# Variants of a minibinder against a Bacillales iron-sulfur cluster biosynthesis protein

The target is an iron-sulfur cluster biosynthesis family protein from Bacillales.

Target sequence: MELTEIKSLESFISENVEVSILDEDGDDKAPFVKKEIIKAELCPDGTHLRIYFDRLQFFAVPLTAEVAISDDIWSAFDQQAGLTYVVKKGSGHSG

Starting binder sequence: GPSITREEVEDVAKEALEKLVKKIGESKIISVNVEIEENEEEGTWFITINIRLYKEVEGLLKELEAAGAKIVEATQERYNVRIRLVLKAQ

Predicted starting complex, target first:
Amino acid sequence: MELTEIKSLESFISENVEVSILDEDGDDKAPFVKKEIIKAELCPDGTHLRIYFDRLQFFAVPLTAEVAISDDIWSAFDQQAGLTYVVKKGSGHSG
Amino acid sequence: GPSITREEVEDVAKEALEKLVKKIGESKIISVNVEIEENEEEGTWFITINIRLYKEVEGLLKELEAAGAKIVEATQERYNVRIRLVLKAQ
Repeated sequence: MELTEIKSLESFISENVEVSILDEDGDDKAPFVKKEIIKAELCPDGTHLRIYFDRLQFFAVPLTAEVAISDDIWSAFDQQAGLTYVVKKGSGHSG
Repeated sequence: GPSITREEVEDVAKEALEKLVKKIGESKIISVNVEIEENEEEGTWFITINIRLYKEVEGLLKELEAAGAKIVEATQERYNVRIRLVLKAQ
């Protein structure tokens, strides 16, 4: 995971987002949940990016994950675990 | 005074979470969710720490249970672990 890919998450901070962790088995539909990202920072040993939704709630994205960025979506694919971490900007306009 | 603020409860929860994360290993954690609820009638606070983990070798379950964790869901690939703490203001 490159620094520019981590920095791209900064545009999502303080935004209304929908988030999920998707897996290959899909036993449950993993519905997207509405959240706000307050910060993103490395975990203490520097192996994972913690994406915080509040002071005590976070995704732990491995730095080995492959990041894909589009206009409204930031996602990270962990091939070893078969997990995709997804952050989507809300579709509505503030106003 | 004798009352506990939500921020103080969050500090306790953070300390407990980071100790648990250190015991488990950072590389084994998928996500963390902590819920904090106040029972104003009893002056108590409930902290529920939920951790989603990759499944690991044998012994991990014993280590987690010895740390006070309750395994609430285990699949072939992953565990969901819950720890509940109770704090009293008085």

Nothing here is measured experimentally; all structures and effects on binding are computational predictions.

## The first strand and its surroundings

In a word, the prediction for the E26W/V32W mutant is worse, and by a wide margin. In the parent sequence, binder loop residue E26 forms a salt bridge with target R50 and rests against C43, P44 and D45. V32, on the binder's first strand, packs against target F58 and shares a backbone hydrogen bond with it. The mutant cannot be placed reliably on the target. Tryptophan may be too bulky here, although the two changes cannot be judged separately.

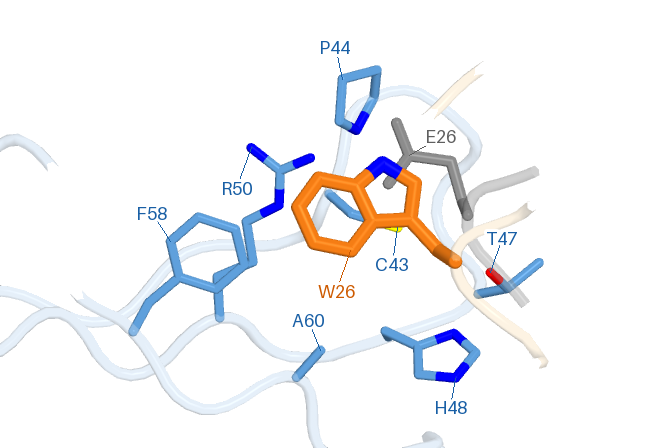
E26W, laid onto the parent's pose near target C43, P44 and R50, with the old side chain gray, the new one orange and target residues blue. The close-ups each come from a single predicted structure, whose polar contacts are dashed; the description keeps to bonds found in a majority of the models.

In this binder, I30K reduces predicted binding. Strand residue I30 lies against target L83 and Y85 and makes a backbone hydrogen bond with A60. Lysine keeps the bond and the L83 contact but loses Y85, while binder E26 gains contacts with target H48 and A60. A charged side chain probably suits this hydrophobic patch poorly.

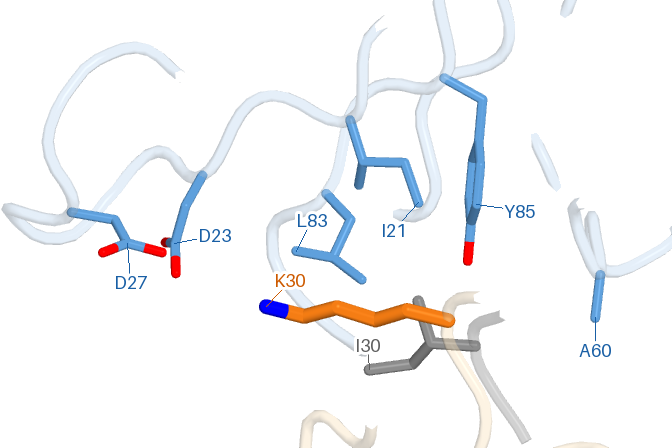
I30K beside target A60, L83 and Y85.

The next mutant modeled is I30F/V34M, and it appears to impair binding. F30 retains the isoleucine's contacts and adds target I21. Farther along the strand, M34 still packs against target L56, and its backbone hydrogen bond shifts from Q57 to L56. Binder L17 and I36 gain contacts with target F58 and L56, respectively, while binder K14 loses L56. These contacts do not explain the decline or assign it to either change.

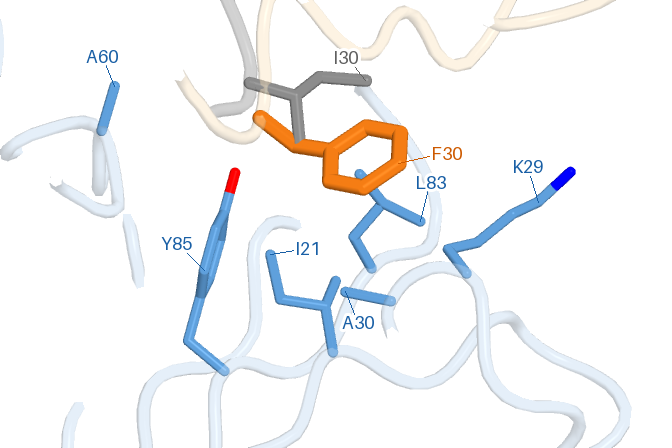
I30F beside target I21, A60, L83 and Y85.

For E18Q/Y54V, the prediction is essentially neutral, and the parent sequence is retained. On the binder's first helix, Q18 loses the glutamate's salt bridge to target R50. In a binder loop, V54 loses the tyrosine's hydrogen bond to target D78 and only grazes A81. Both polar interactions may be dispensable, or new packing of binder E26 against target H48 and binder I30 against target I21 may compensate.

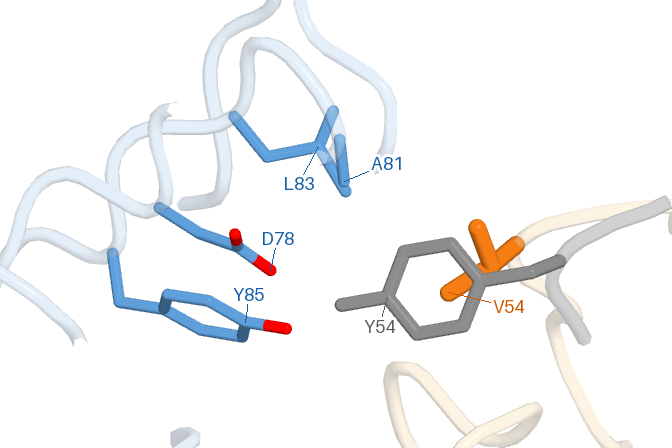
Y54V beside target D78, A81 and L83.

The I30L change lowers predicted binding. Leucine preserves the backbone bond to target A60 and the packing against L83 and Y85, and it also reaches I21, so no lost contact accounts for the result. One possibility is that β-branched isoleucine better supports the strand conformation.

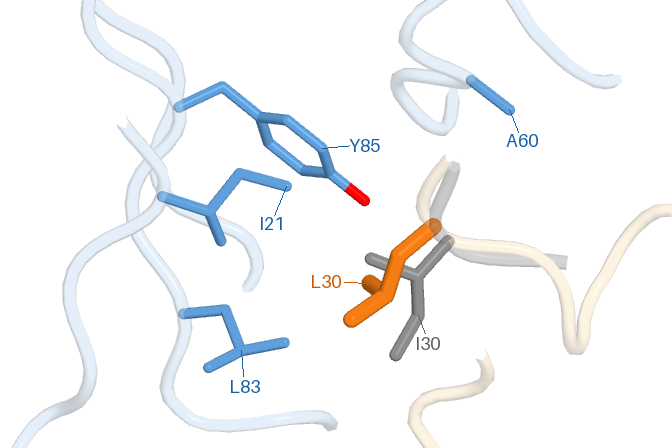
I30L beside target I21, A60, L83 and Y85.

## The middle of the first strand

When V32A is modeled, it appears to enhance binding, and this mutant becomes the parent sequence. Alanine keeps both the backbone bond and the packing with target F58. Binder I29 gains a contact with target A60, while binder N33 loses its hydrogen bond to target Q57. The smaller side chain may let the paired strands settle together more comfortably.

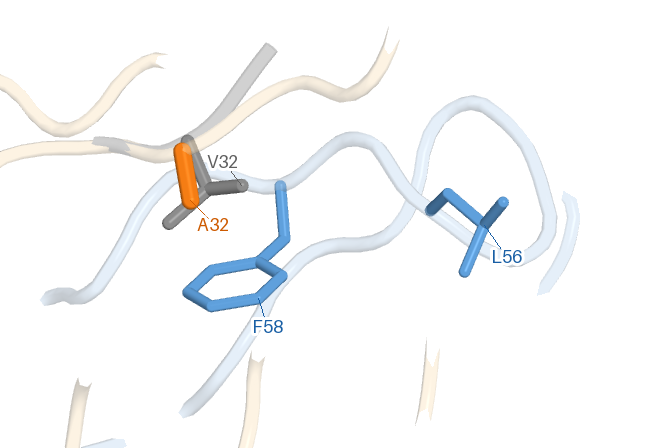
V32A beside target L56 and F58.

Summed up in a word, the prediction for N33L is better, and the change is carried forward. Both side chains pack against target Q57, and the contact between binder I29 and target A60 recedes. Because the asparagine no longer hydrogen-bonds to Q57 in this parent, leucine plausibly replaces an unsatisfied polar group with a more suitable packing surface.

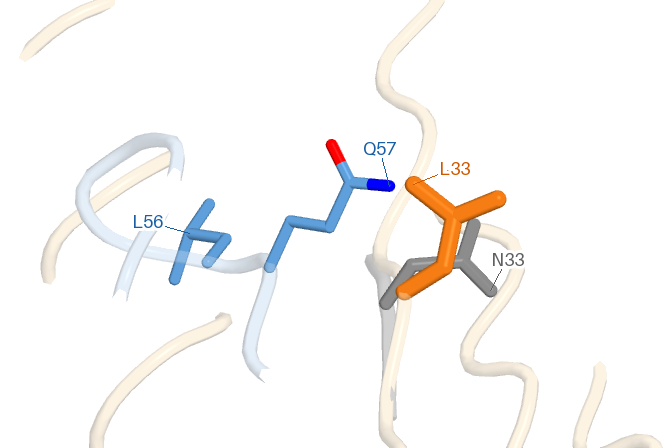
N33L beside target L56 and Q57.

In this background, A32K sharply reduces predicted binding. Alanine sits against target F58 within the backbone pairing, whereas the lysine mutant yields no dependable bound structure. A long, charged side chain probably cannot be accommodated beside the aromatic ring.

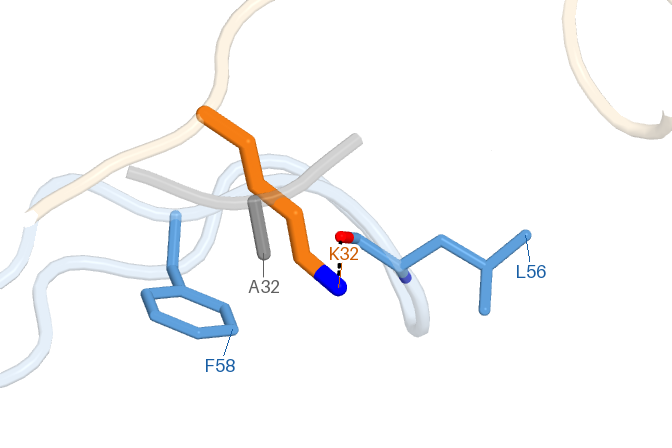
A32K beside target L56 and F58.

## The second strand and the loop near target H48

Modeled next is R52D, which appears to impair binding severely. R52, on the binder's second strand, donates a hydrogen bond to the backbone of target K29, while aspartate makes no lasting contact with the target. Besides removing a donor, the change may bring repulsion from the acidic stretch preceding K29 in the target.

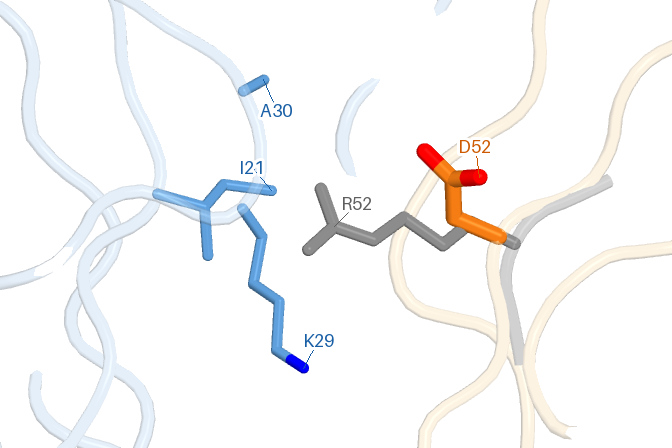
R52D beside target I21, K29 and A30.

The predicted effect of S27A is best described as neutral, and the change is not kept. Serine and alanine at this loop position both merely brush target H48, suggesting that the hydroxyl contributes little.

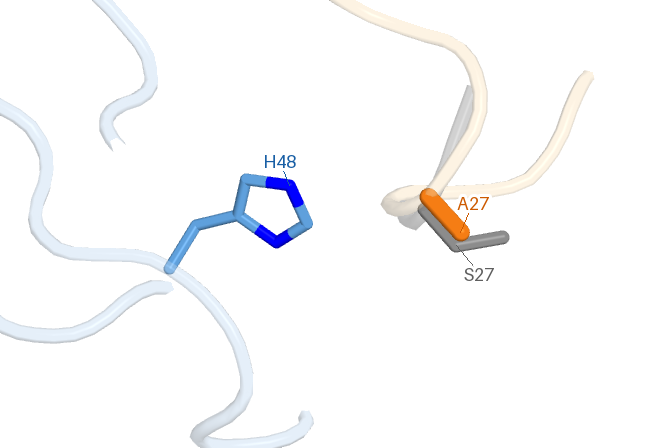
S27A beside target H48.

## The strand pairing and the loop near target D78

The L33Y change greatly weakens predicted binding. Leucine packs against target Q57, but with tyrosine the model finds no trustworthy arrangement of the complex. The site may have room for a medium aliphatic side chain and too little for a rigid ring.

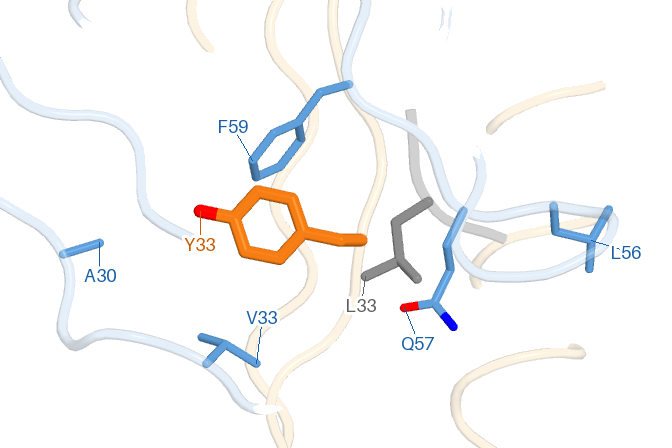
L33Y beside target L56, Q57 and F59.

Modeling A32F indicates a large loss of binding. The parent's alanine packs and pairs with target F58, whereas the mutant's placement is uncertain. Since both hydrophobic phenylalanine and charged lysine fare badly, and alanine outperforms valine, size is the likely constraint.

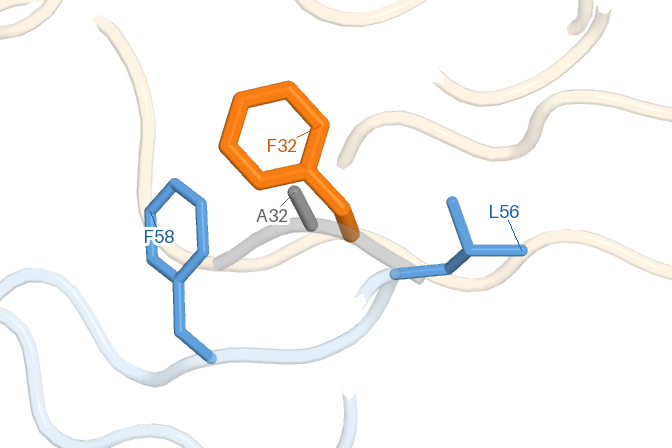
A32F beside target L56 and F58.

For I30V/Y54R, the one-word prediction is better, and both changes enter the parent sequence. V30 keeps the backbone bond to target A60 and the packing against L83 and Y85, and adds I21. R54 replaces the tyrosine's hydrogen bond to target D78 with a salt bridge, retaining contact with A81 but losing L83. Valine preserves β-branching and arginine complements an acidic residue, so either or both could be responsible.

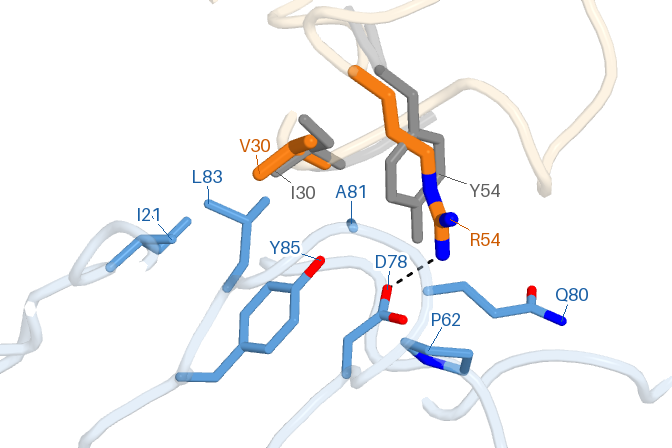
I30V/Y54R beside target I21, D78, A81, L83 and Y85.

## The first strand and the loop leading into it

In this binder, I29F strongly reduces predicted binding. Loop residue I29 only skims target A60, whereas phenylalanine packs against F58. Meanwhile, binder E26, V30 and R54 lose their contacts with target H48, I21 and A81, respectively. The ring may gain its contact by displacing the binder across the site.

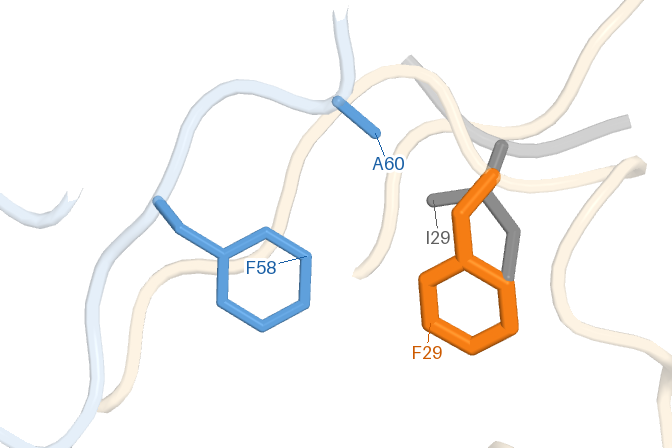
I29F beside target F58 and A60.

The E26A mutant, as modeled, appears to impair binding. In the parent sequence, the glutamate forms a salt bridge with target R50 and packs against C43 and H48. Alanine makes only glancing contact with target D45, T47 and H48, suggesting that this loop position benefits from glutamate's charge, its reach or both.

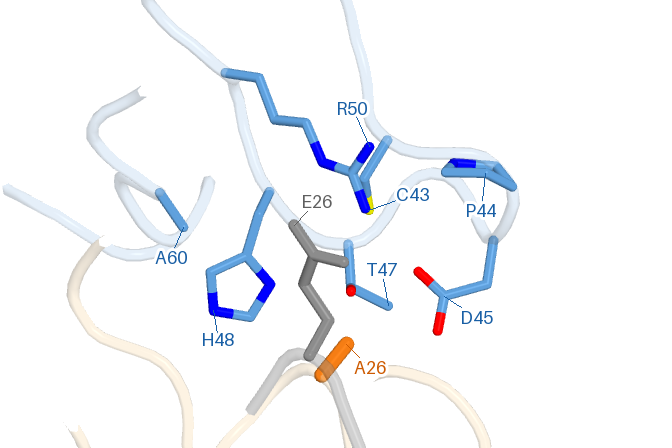
E26A beside target C43, D45, T47, H48 and R50.

Put briefly, the prediction for L33N is much worse. Asparagine still packs against target Q57, so the contacts alone do not explain the size of the loss. Its direction agrees with N33L and supports a preference for leucine at this strand position.

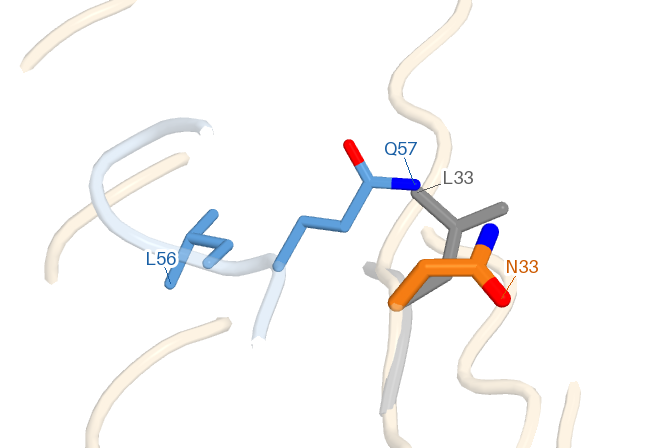
L33N beside target L56 and Q57.

## The whole interface

The best design carries I30V/V32A/N33L/Y54R. It is predicted to bind far better than the starting sequence, and its interface is modeled with confidence.

Final binder sequence: GPSITREEVEDVAKEALEKLVKKIGESKIVSALVEIEENEEEGTWFITINIRLRKEVEGLLKELEAAGAKIVEATQERYNVRIRLVLKAQ

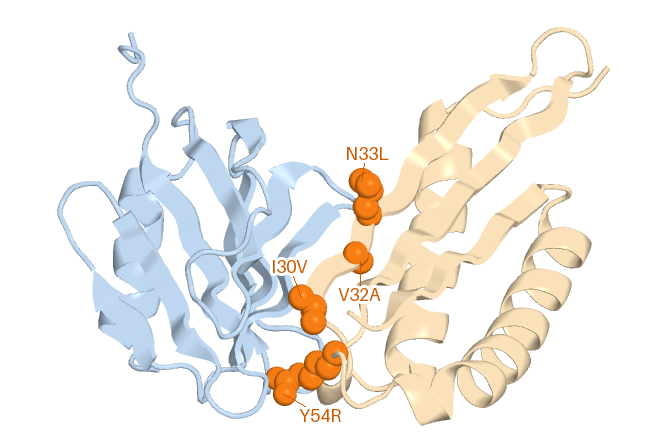
The final complex, with the target pale blue, the binder pale orange and the side chains of I30V/V32A/N33L/Y54R as orange spheres.

The predictions favor a binder strand whose positions 30, 32 and 34 pair through the backbone with target A60, F58 and L56. Along it, they favor a β-branched hydrophobic residue at 30 against target L83 and Y85, a small alanine at 32 against F58, and leucine at 33 against Q57.

Around the strand, the predictions favor glutamate at binder position 26, facing target R50, and arginine over aspartate at binder position 52. Arginine at 54 pairs with target D78, although its predicted benefit is seen only together with V30. The binder's helix adds salt bridges from E10 and E18 to target R55 and R50, the latter possibly dispensable.

The changes to avoid, by these predictions, are large side chains at binder position 32, phenylalanine at 29, lysine or leucine at 30, tyrosine or asparagine at 33, truncation at 26 and charge reversal at 52.